# Side-chain replacements in a nanobody against an EexN family lipoprotein

The target is an EexN family lipoprotein from Salmonella enterica.

Target sequence: MQYVKILLISLAGFFITACEEKVNDIDWYRNNYGQAKAVVDKCRNGKMSGQNCFNARQGIREYEAGKFLEQLDGK

Starting nanobody, numbered sequentially along the chain: QLQLVESGGGLVQAGGSLRLSCTASGSFENAGWFRQGPGKEREFVAYISSDGDITYYADSVKGRFTISRDNAKNTLYLQMNSLKSEDTAVYYCAAVLTIRNGIPGVWGKGTRVTVSS

This is the structural model for those sequences.
Amino acid sequence: MQYVKILLISLAGFFITACEEKVNDIDWYRNNYGQAKAVVDKCRNGKMSGQNCFNARQGIREYEAGKFLEQLDGK
Amino acid sequence: QLQLVESGGGLVQAGGSLRLSCTASGSFENAGWFRQGPGKEREFVAYISSDGDITYYADSVKGRFTISRDNAKNTLYLQMNSLKSEDTAVYYCAAVLTIRNGIPGVWGKGTRVTVSS
């Protein structure tokens, strides 16, 4: 009984750690430009770091390149 | 009204180099180079972000062409090295005043590059 409770606590701790950071991919940030800009602001202010900062910067870069092409096409 | 003028085109032998310039009447944000070969559709060549930190290239020119900008001079450049006959085209610069819906981009008139074998 005590042994089972200790095992379950260990699994819960591992699960929480594994789900602690949600990482959005570059494609998601490209399609969610406003949220990508907010993430980059947090990264610049030191309030966030890691893969989301890289992915948001890349998503912004890809969005702006695509928007550039749209504006050249008269849109 | 933003205006763009290309220069630096000409005749060059295969394996040679040319540097194209695009002078703007004022400041601009994102910009690029495009080209249209004989009998072909206009195609993307290179792109540069407003501050110059981000560039993209067509696969056909990667490693041979370099886009750059001098914002103090409102000028965009394309350094073309290791030129091939397939690079023969009219080259156009293009830019946007700002990245924003409803603001059309601007095209130059083009400069001709001919690569002889």

All structures and changes in binding described here are computed predictions, not laboratory measurements.

1. Q: What does A31L, in the binder's CDR1 loop, do? A: It is predicted to weaken binding greatly, so the starting design stays. The alanine only grazes target F68, and with leucine the binder has no reliable placement on the target. There may be too little room here for a larger, branched side chain.

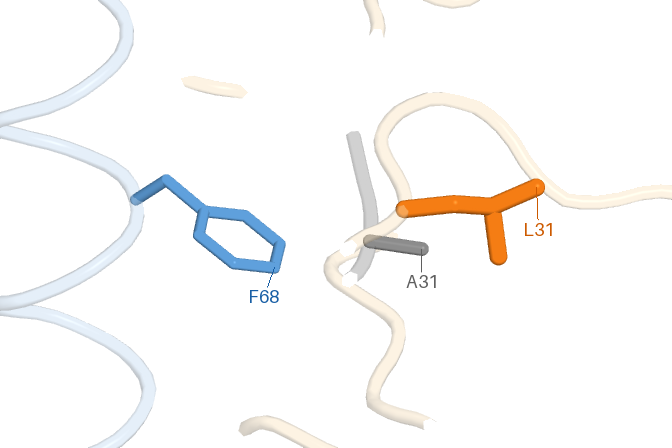
A31L beside target F68, with the old side chain in gray, the new one in orange and the target in blue. Each close-up shows one of several predicted models, with close polar atoms joined by dashes; only those that persist from model to model count as bonds in the text.

2. Q: How does G32Q, at the end of CDR1, fare? A: Predicted binding is about the same, and glycine is retained. Where glycine scarcely reaches target F68, glutamine rests against it and hydrogen-bonds to the backbone of target R61. The binder shifts, however: its Y47 leaves target A65 and F68, and its F34 trades target L72 for A65. Gains and losses appear to cancel.

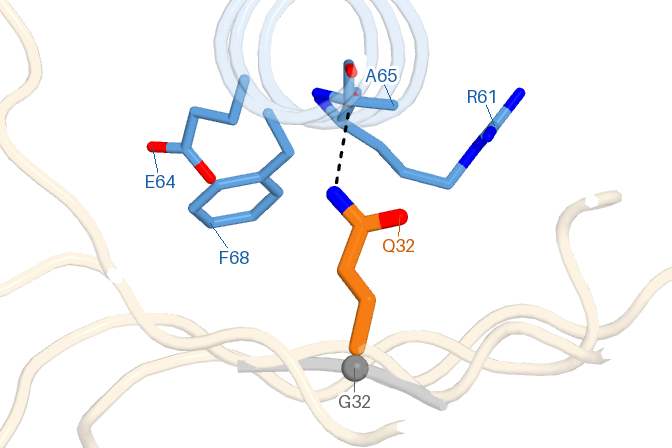
G32Q with target R61, E64, A65 and F68, the old binder laid onto the new pose.

3. Q: What follows from N30Y, also in CDR1? A: The modelled interface deteriorates sharply, and the mutant is set aside. Asparagine lightly brushes target E64 and F68, whereas tyrosine leaves the complex without a trustworthy arrangement. A light contact does not guarantee spare room, and the ring may simply not fit.

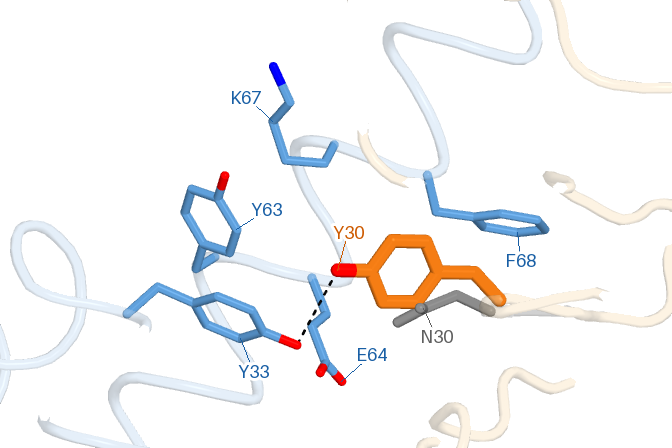
N30Y with target Y33, Y63, E64, K67 and F68, the old binder superposed on the new pose.

4. Q: What is the effect of R100Q in CDR3? A: It is predicted to improve binding, and this mutant becomes the best design so far. Both residues make a backbone hydrogen bond with target Q71, while neighboring binder I99 gains contact with target Y63. The benefit may be indirect, with a shorter, uncharged side chain letting the loop settle differently.

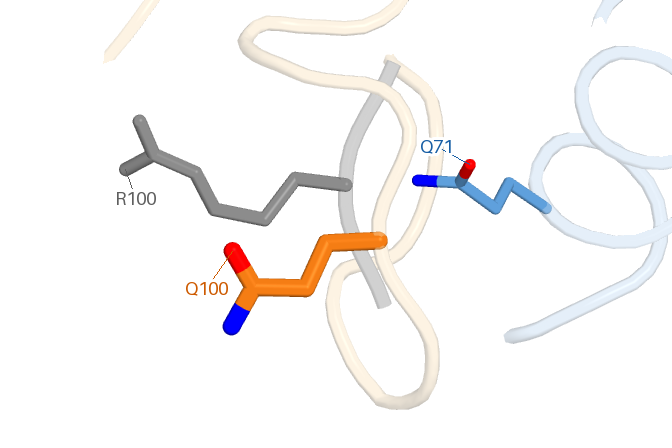
R100Q beside target Q71.

5. Q: With Q100 in the binder, what does V96Y in CDR3 do? A: This mutant is predicted to bind far worse and is dropped. Valine nestles against target F68 and Q71, but with tyrosine no dependable binding geometry emerges. The space beside the target helix probably suits a compact side chain and cannot take a large ring.

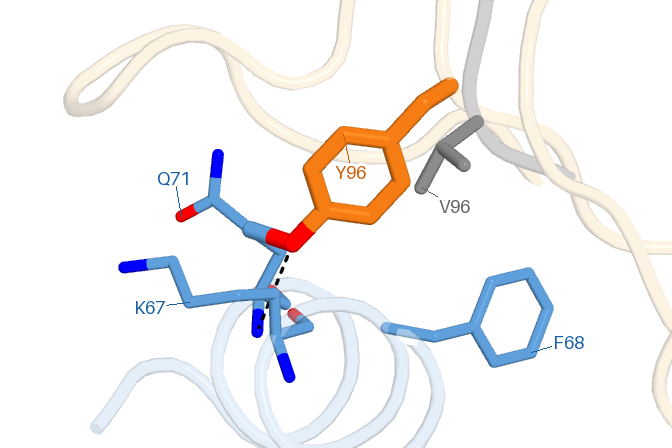
V96Y with target K67, F68 and Q71.

6. Q: How does N30P compare with the best design so far? A: It is predicted to impair binding severely, so asparagine stays. Binder N30 now hydrogen-bonds to target E64 and lies against F68. Proline keeps the F68 contact but loses the bond, and binder I99 parts from target Y63. Proline cannot donate a hydrogen bond and also restricts the backbone, and either property could matter.

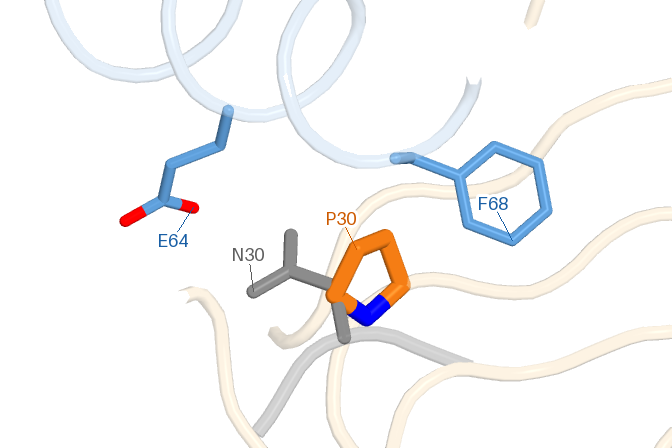
N30P with target E64 and F68.

7. Q: What happens with A94K, at the base of CDR3? A: Predicted binding diminishes greatly, and the replacement is not kept. Alanine sits against target L72, while the lysine mutant cannot be placed with confidence. A long, charged side chain is probably a poor match for this close, nonpolar contact.

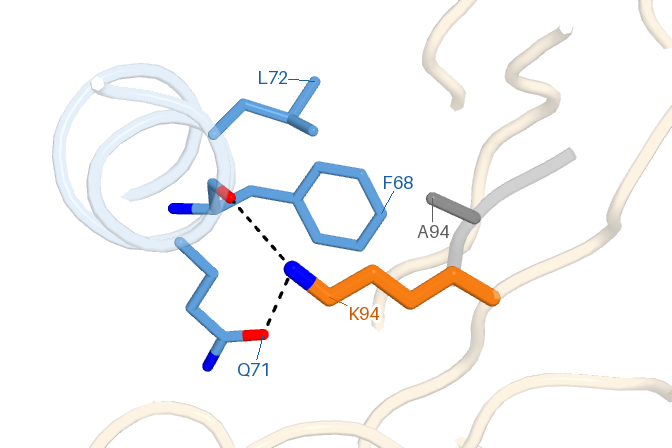
A94K with target F68, Q71 and L72.

8. Q: What does N30L do? A: It is predicted to weaken binding and is discarded. Leucine contacts target E64 and F68 but cannot reproduce asparagine's hydrogen bond to E64. Binder I99 also loses target F68. New salt bridges from binder D53 to target R44 and R57 apparently do not compensate, so added contacts alone are a poor guide.

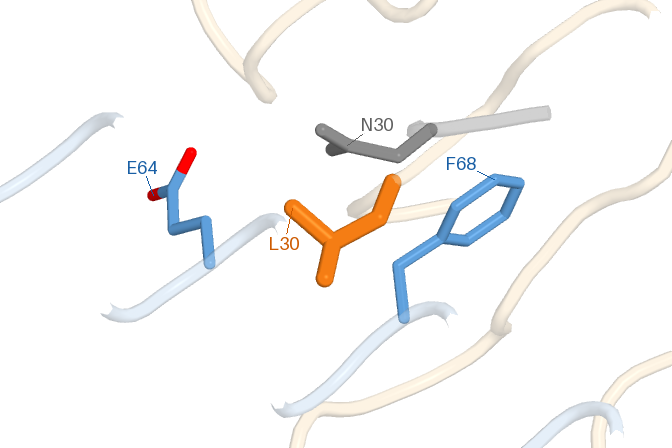
N30L with target E64 and F68.

9. Q: How does G105Y, late in CDR3, fare? A: The modelled interface deteriorates badly, and glycine remains. Its backbone hydrogen-bonds to the backbone of target Q71, whereas the tyrosine mutant finds no convincing position. Such a close approach of the main chains may depend on glycine's small size or flexibility.

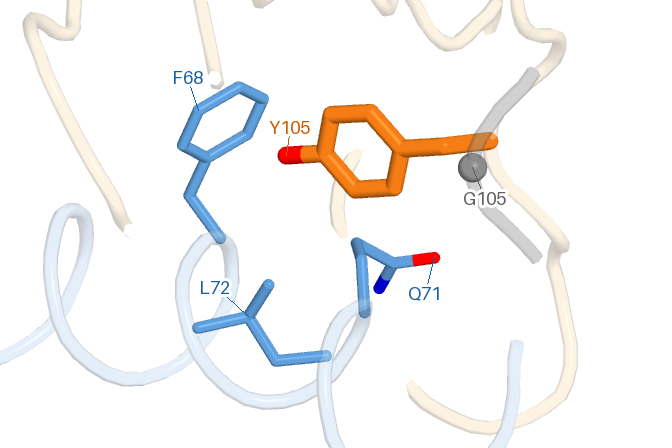
G105Y with target F68, Q71 and L72.

10. Q: What comes of I99L in CDR3? A: The mutant is predicted to bind worse, so isoleucine is kept. Isoleucine touches target Y33, Y63, E64, K67 and F68. Leucine loses the tyrosines, although binder Y56 gains contact with target R61. Since these side chains are isomers, the position of the branch probably determines how well they fit.

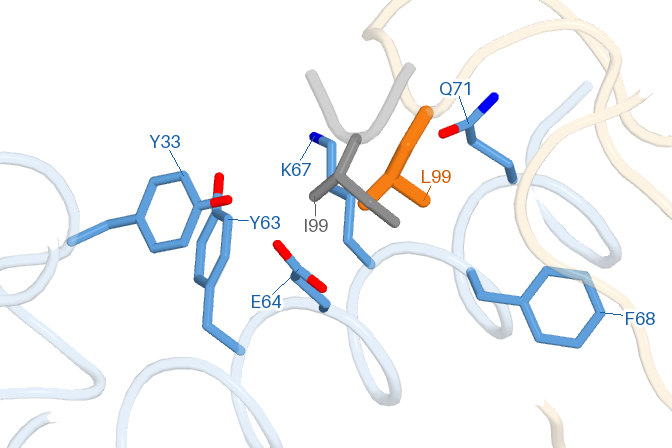
I99L among target Y33, Y63, E64, K67, F68 and Q71.

11. Q: What is the result of G105M? A: It is predicted to diminish binding sharply and is not adopted. Glycine's backbone bond with target Q71 gives way to a complex with no reliable geometry. Flexible methionine fares like aromatic tyrosine, suggesting that the difficulty is added bulk or lost backbone freedom.

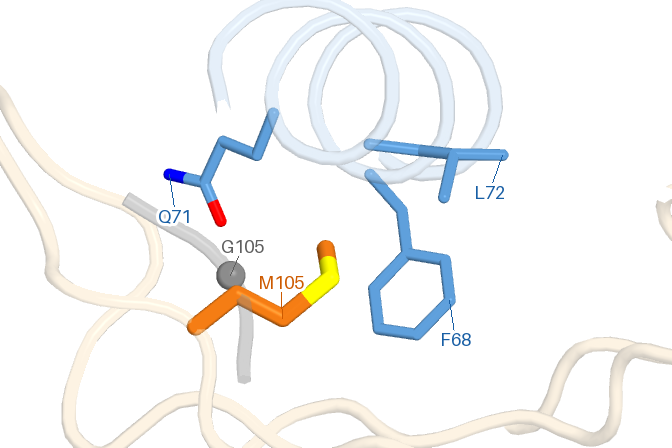
G105M with target F68, Q71 and L72.

12. Q: What does P104N in CDR3 do? A: It is predicted to strengthen binding and joins R100Q in the best design so far. Proline only skims target Q71 and G74, and asparagine makes no lasting target contact. The binder shifts, bringing its Y47 and I54 against target E64, with Y47 forming a hydrogen bond. Binder N30 and T98 lose their bonds to target E64 and Q71 respectively, and binder I99 leaves target Y63. Removing proline's constraint may let the binder seat itself better overall.

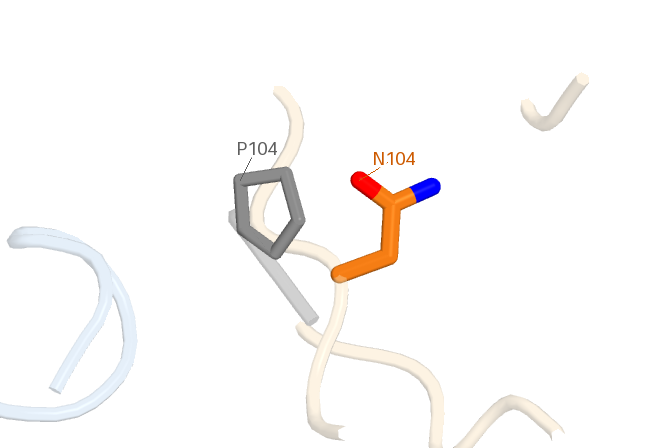
P104N, with the old binder laid onto the new pose and no target residue near enough to draw.

13. Q: How does Y56K, on the strand leaving CDR2, fare? A: It is predicted to impair binding greatly, so tyrosine stays. The ring lies across target R61, E62 and A65, while lysine retains R61 and A65. Binder N30 also loses target F68, and binder V96 loses target Q71. Lysine lacks the ring's broad surface, and its charge may be unwelcome beside target R61.

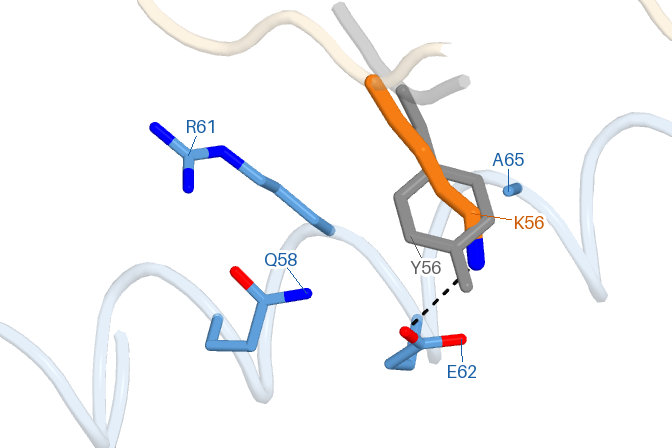
Y56K with target Q58, R61, E62 and A65.

14. Q: What follows from V96T? A: Predicted binding is essentially unchanged, and valine is retained. Valine now contacts target F68, Q71 and L72, and threonine keeps F68 and L72. Its similar size and branching seem to preserve the important packing despite the added hydroxyl.

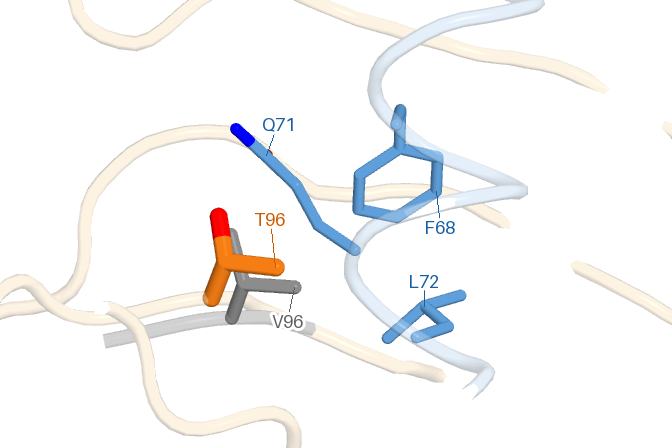
V96T with target F68, Q71 and L72.

15. Q: What does N30P do now that the binder carries P104N? A: The mutant is again predicted to bind far worse and is dropped. Asparagine rests on target F68, which proline hardly reaches. This time there is no hydrogen bond to target E64 to lose, so proline's effect on loop shape is a likelier explanation for both results.

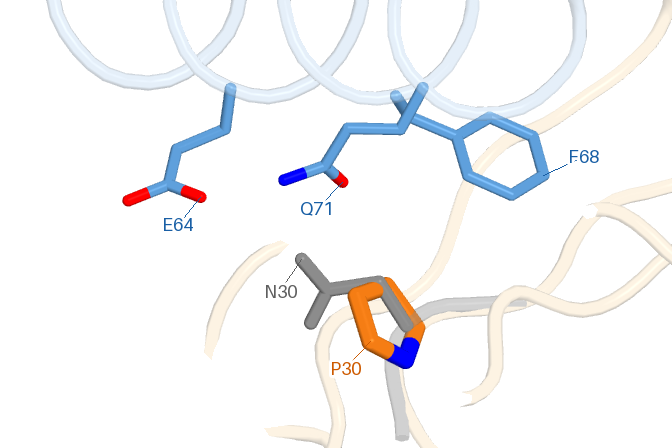
N30P with target E64, F68 and Q71.

16. Q: What is the effect of V96K? A: The modelled interface deteriorates, and valine stays. Lysine touches and hydrogen-bonds to target Q71 but gives up valine's contacts with target F68 and L72, while binder I103 loses target Q71. The new polar bond appears to be worth less than the hydrophobic packing it displaces.

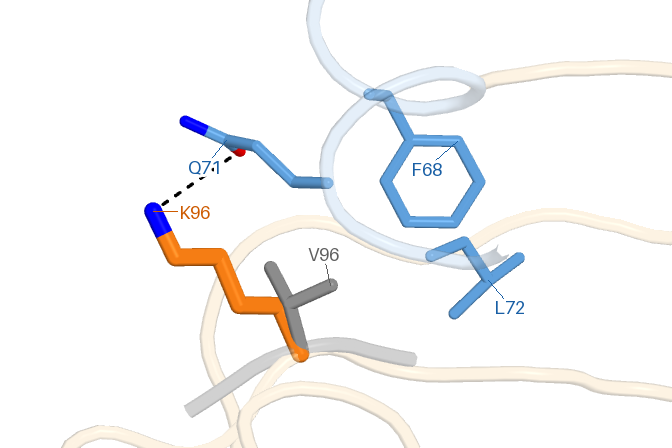
V96K with target F68, Q71 and L72.

17. Q: How does V96G compare? A: It is predicted to diminish binding and is not carried forward. Valine's packing against target F68, Q71 and L72 shrinks to a faint touch on F68. Binder N30 gains a hydrogen bond to target Q71, but removing valine's side chain probably leaves a costly gap.

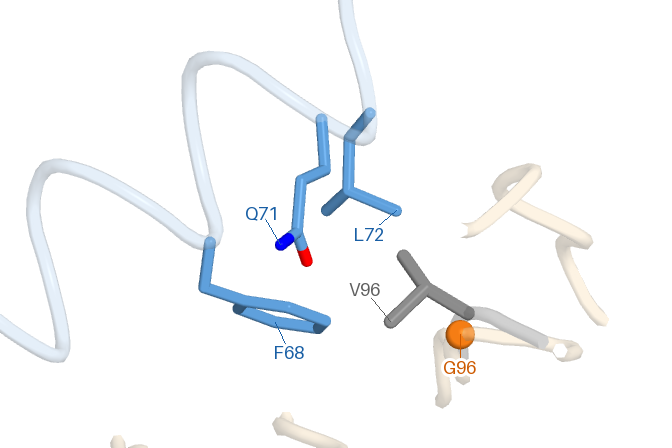
V96G with target F68, Q71 and L72.

18. Q: What does I54V in CDR2 do? A: It is predicted to boost binding and is kept. Isoleucine and valine both lie against target I60, R61 and E64, so the contacts do not explain the gain. The smaller side chain may fit the same surface more comfortably.

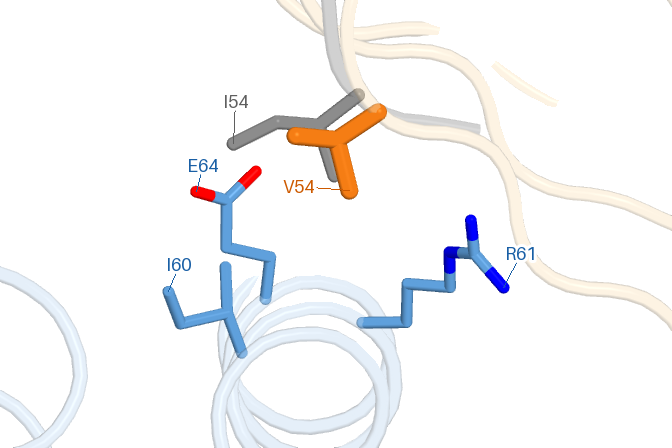
I54V with target I60, R61 and E64.

The best design overall is I54V/R100Q/P104N. It is predicted to bind far better than the starting nanobody, and its interface is modelled with confidence.

Final sequence: QLQLVESGGGLVQAGGSLRLSCTASGSFENAGWFRQGPGKEREFVAYISSDGDVTYYADSVKGRFTISRDNAKNTLYLQMNSLKSEDTAVYYCAAVLTIQNGINGVWGKGTRVTVSS

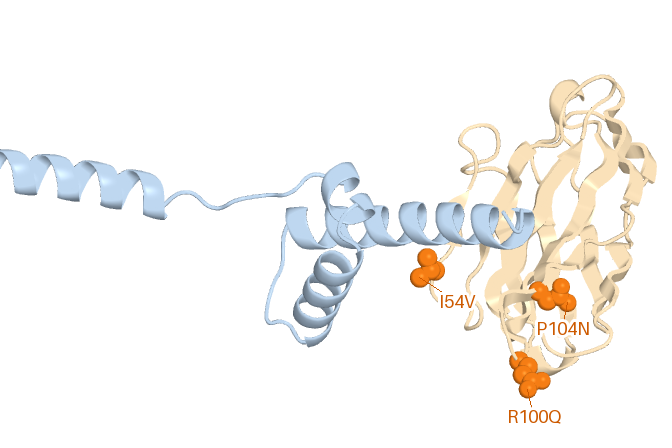
The whole final complex, with the target in pale blue, the binder in pale orange and the side chains that differ from the start as orange spheres.

The predictions favor a binder that covers the target's helical F68, L69 and L72 patch with closely fitting nonpolar groups, supplied here by binder F34, A94, V96 and W107, with binder I103 against target Q71. Further along the helix, aromatic binder Y47 and Y56 cover target R61, E62, E64 and A65, and Y47 hydrogen-bonds to E64. Compact binder V54 sits against target I60, and acidic binder D53 pairs with target R44.

Within the binder, the predictions favor a small branched residue at 96, either valine or threonine, and the retention of N30, A31, A94, I99 and G105. They also prefer glutamine to arginine at 100 and asparagine to proline at 104, probably through effects on the loop. They argue against added bulk at 31 and 105, lysine at 56, 94 or 96, tyrosine or glycine at 96, leucine at 99, and proline or a large hydrophobic side chain at 30.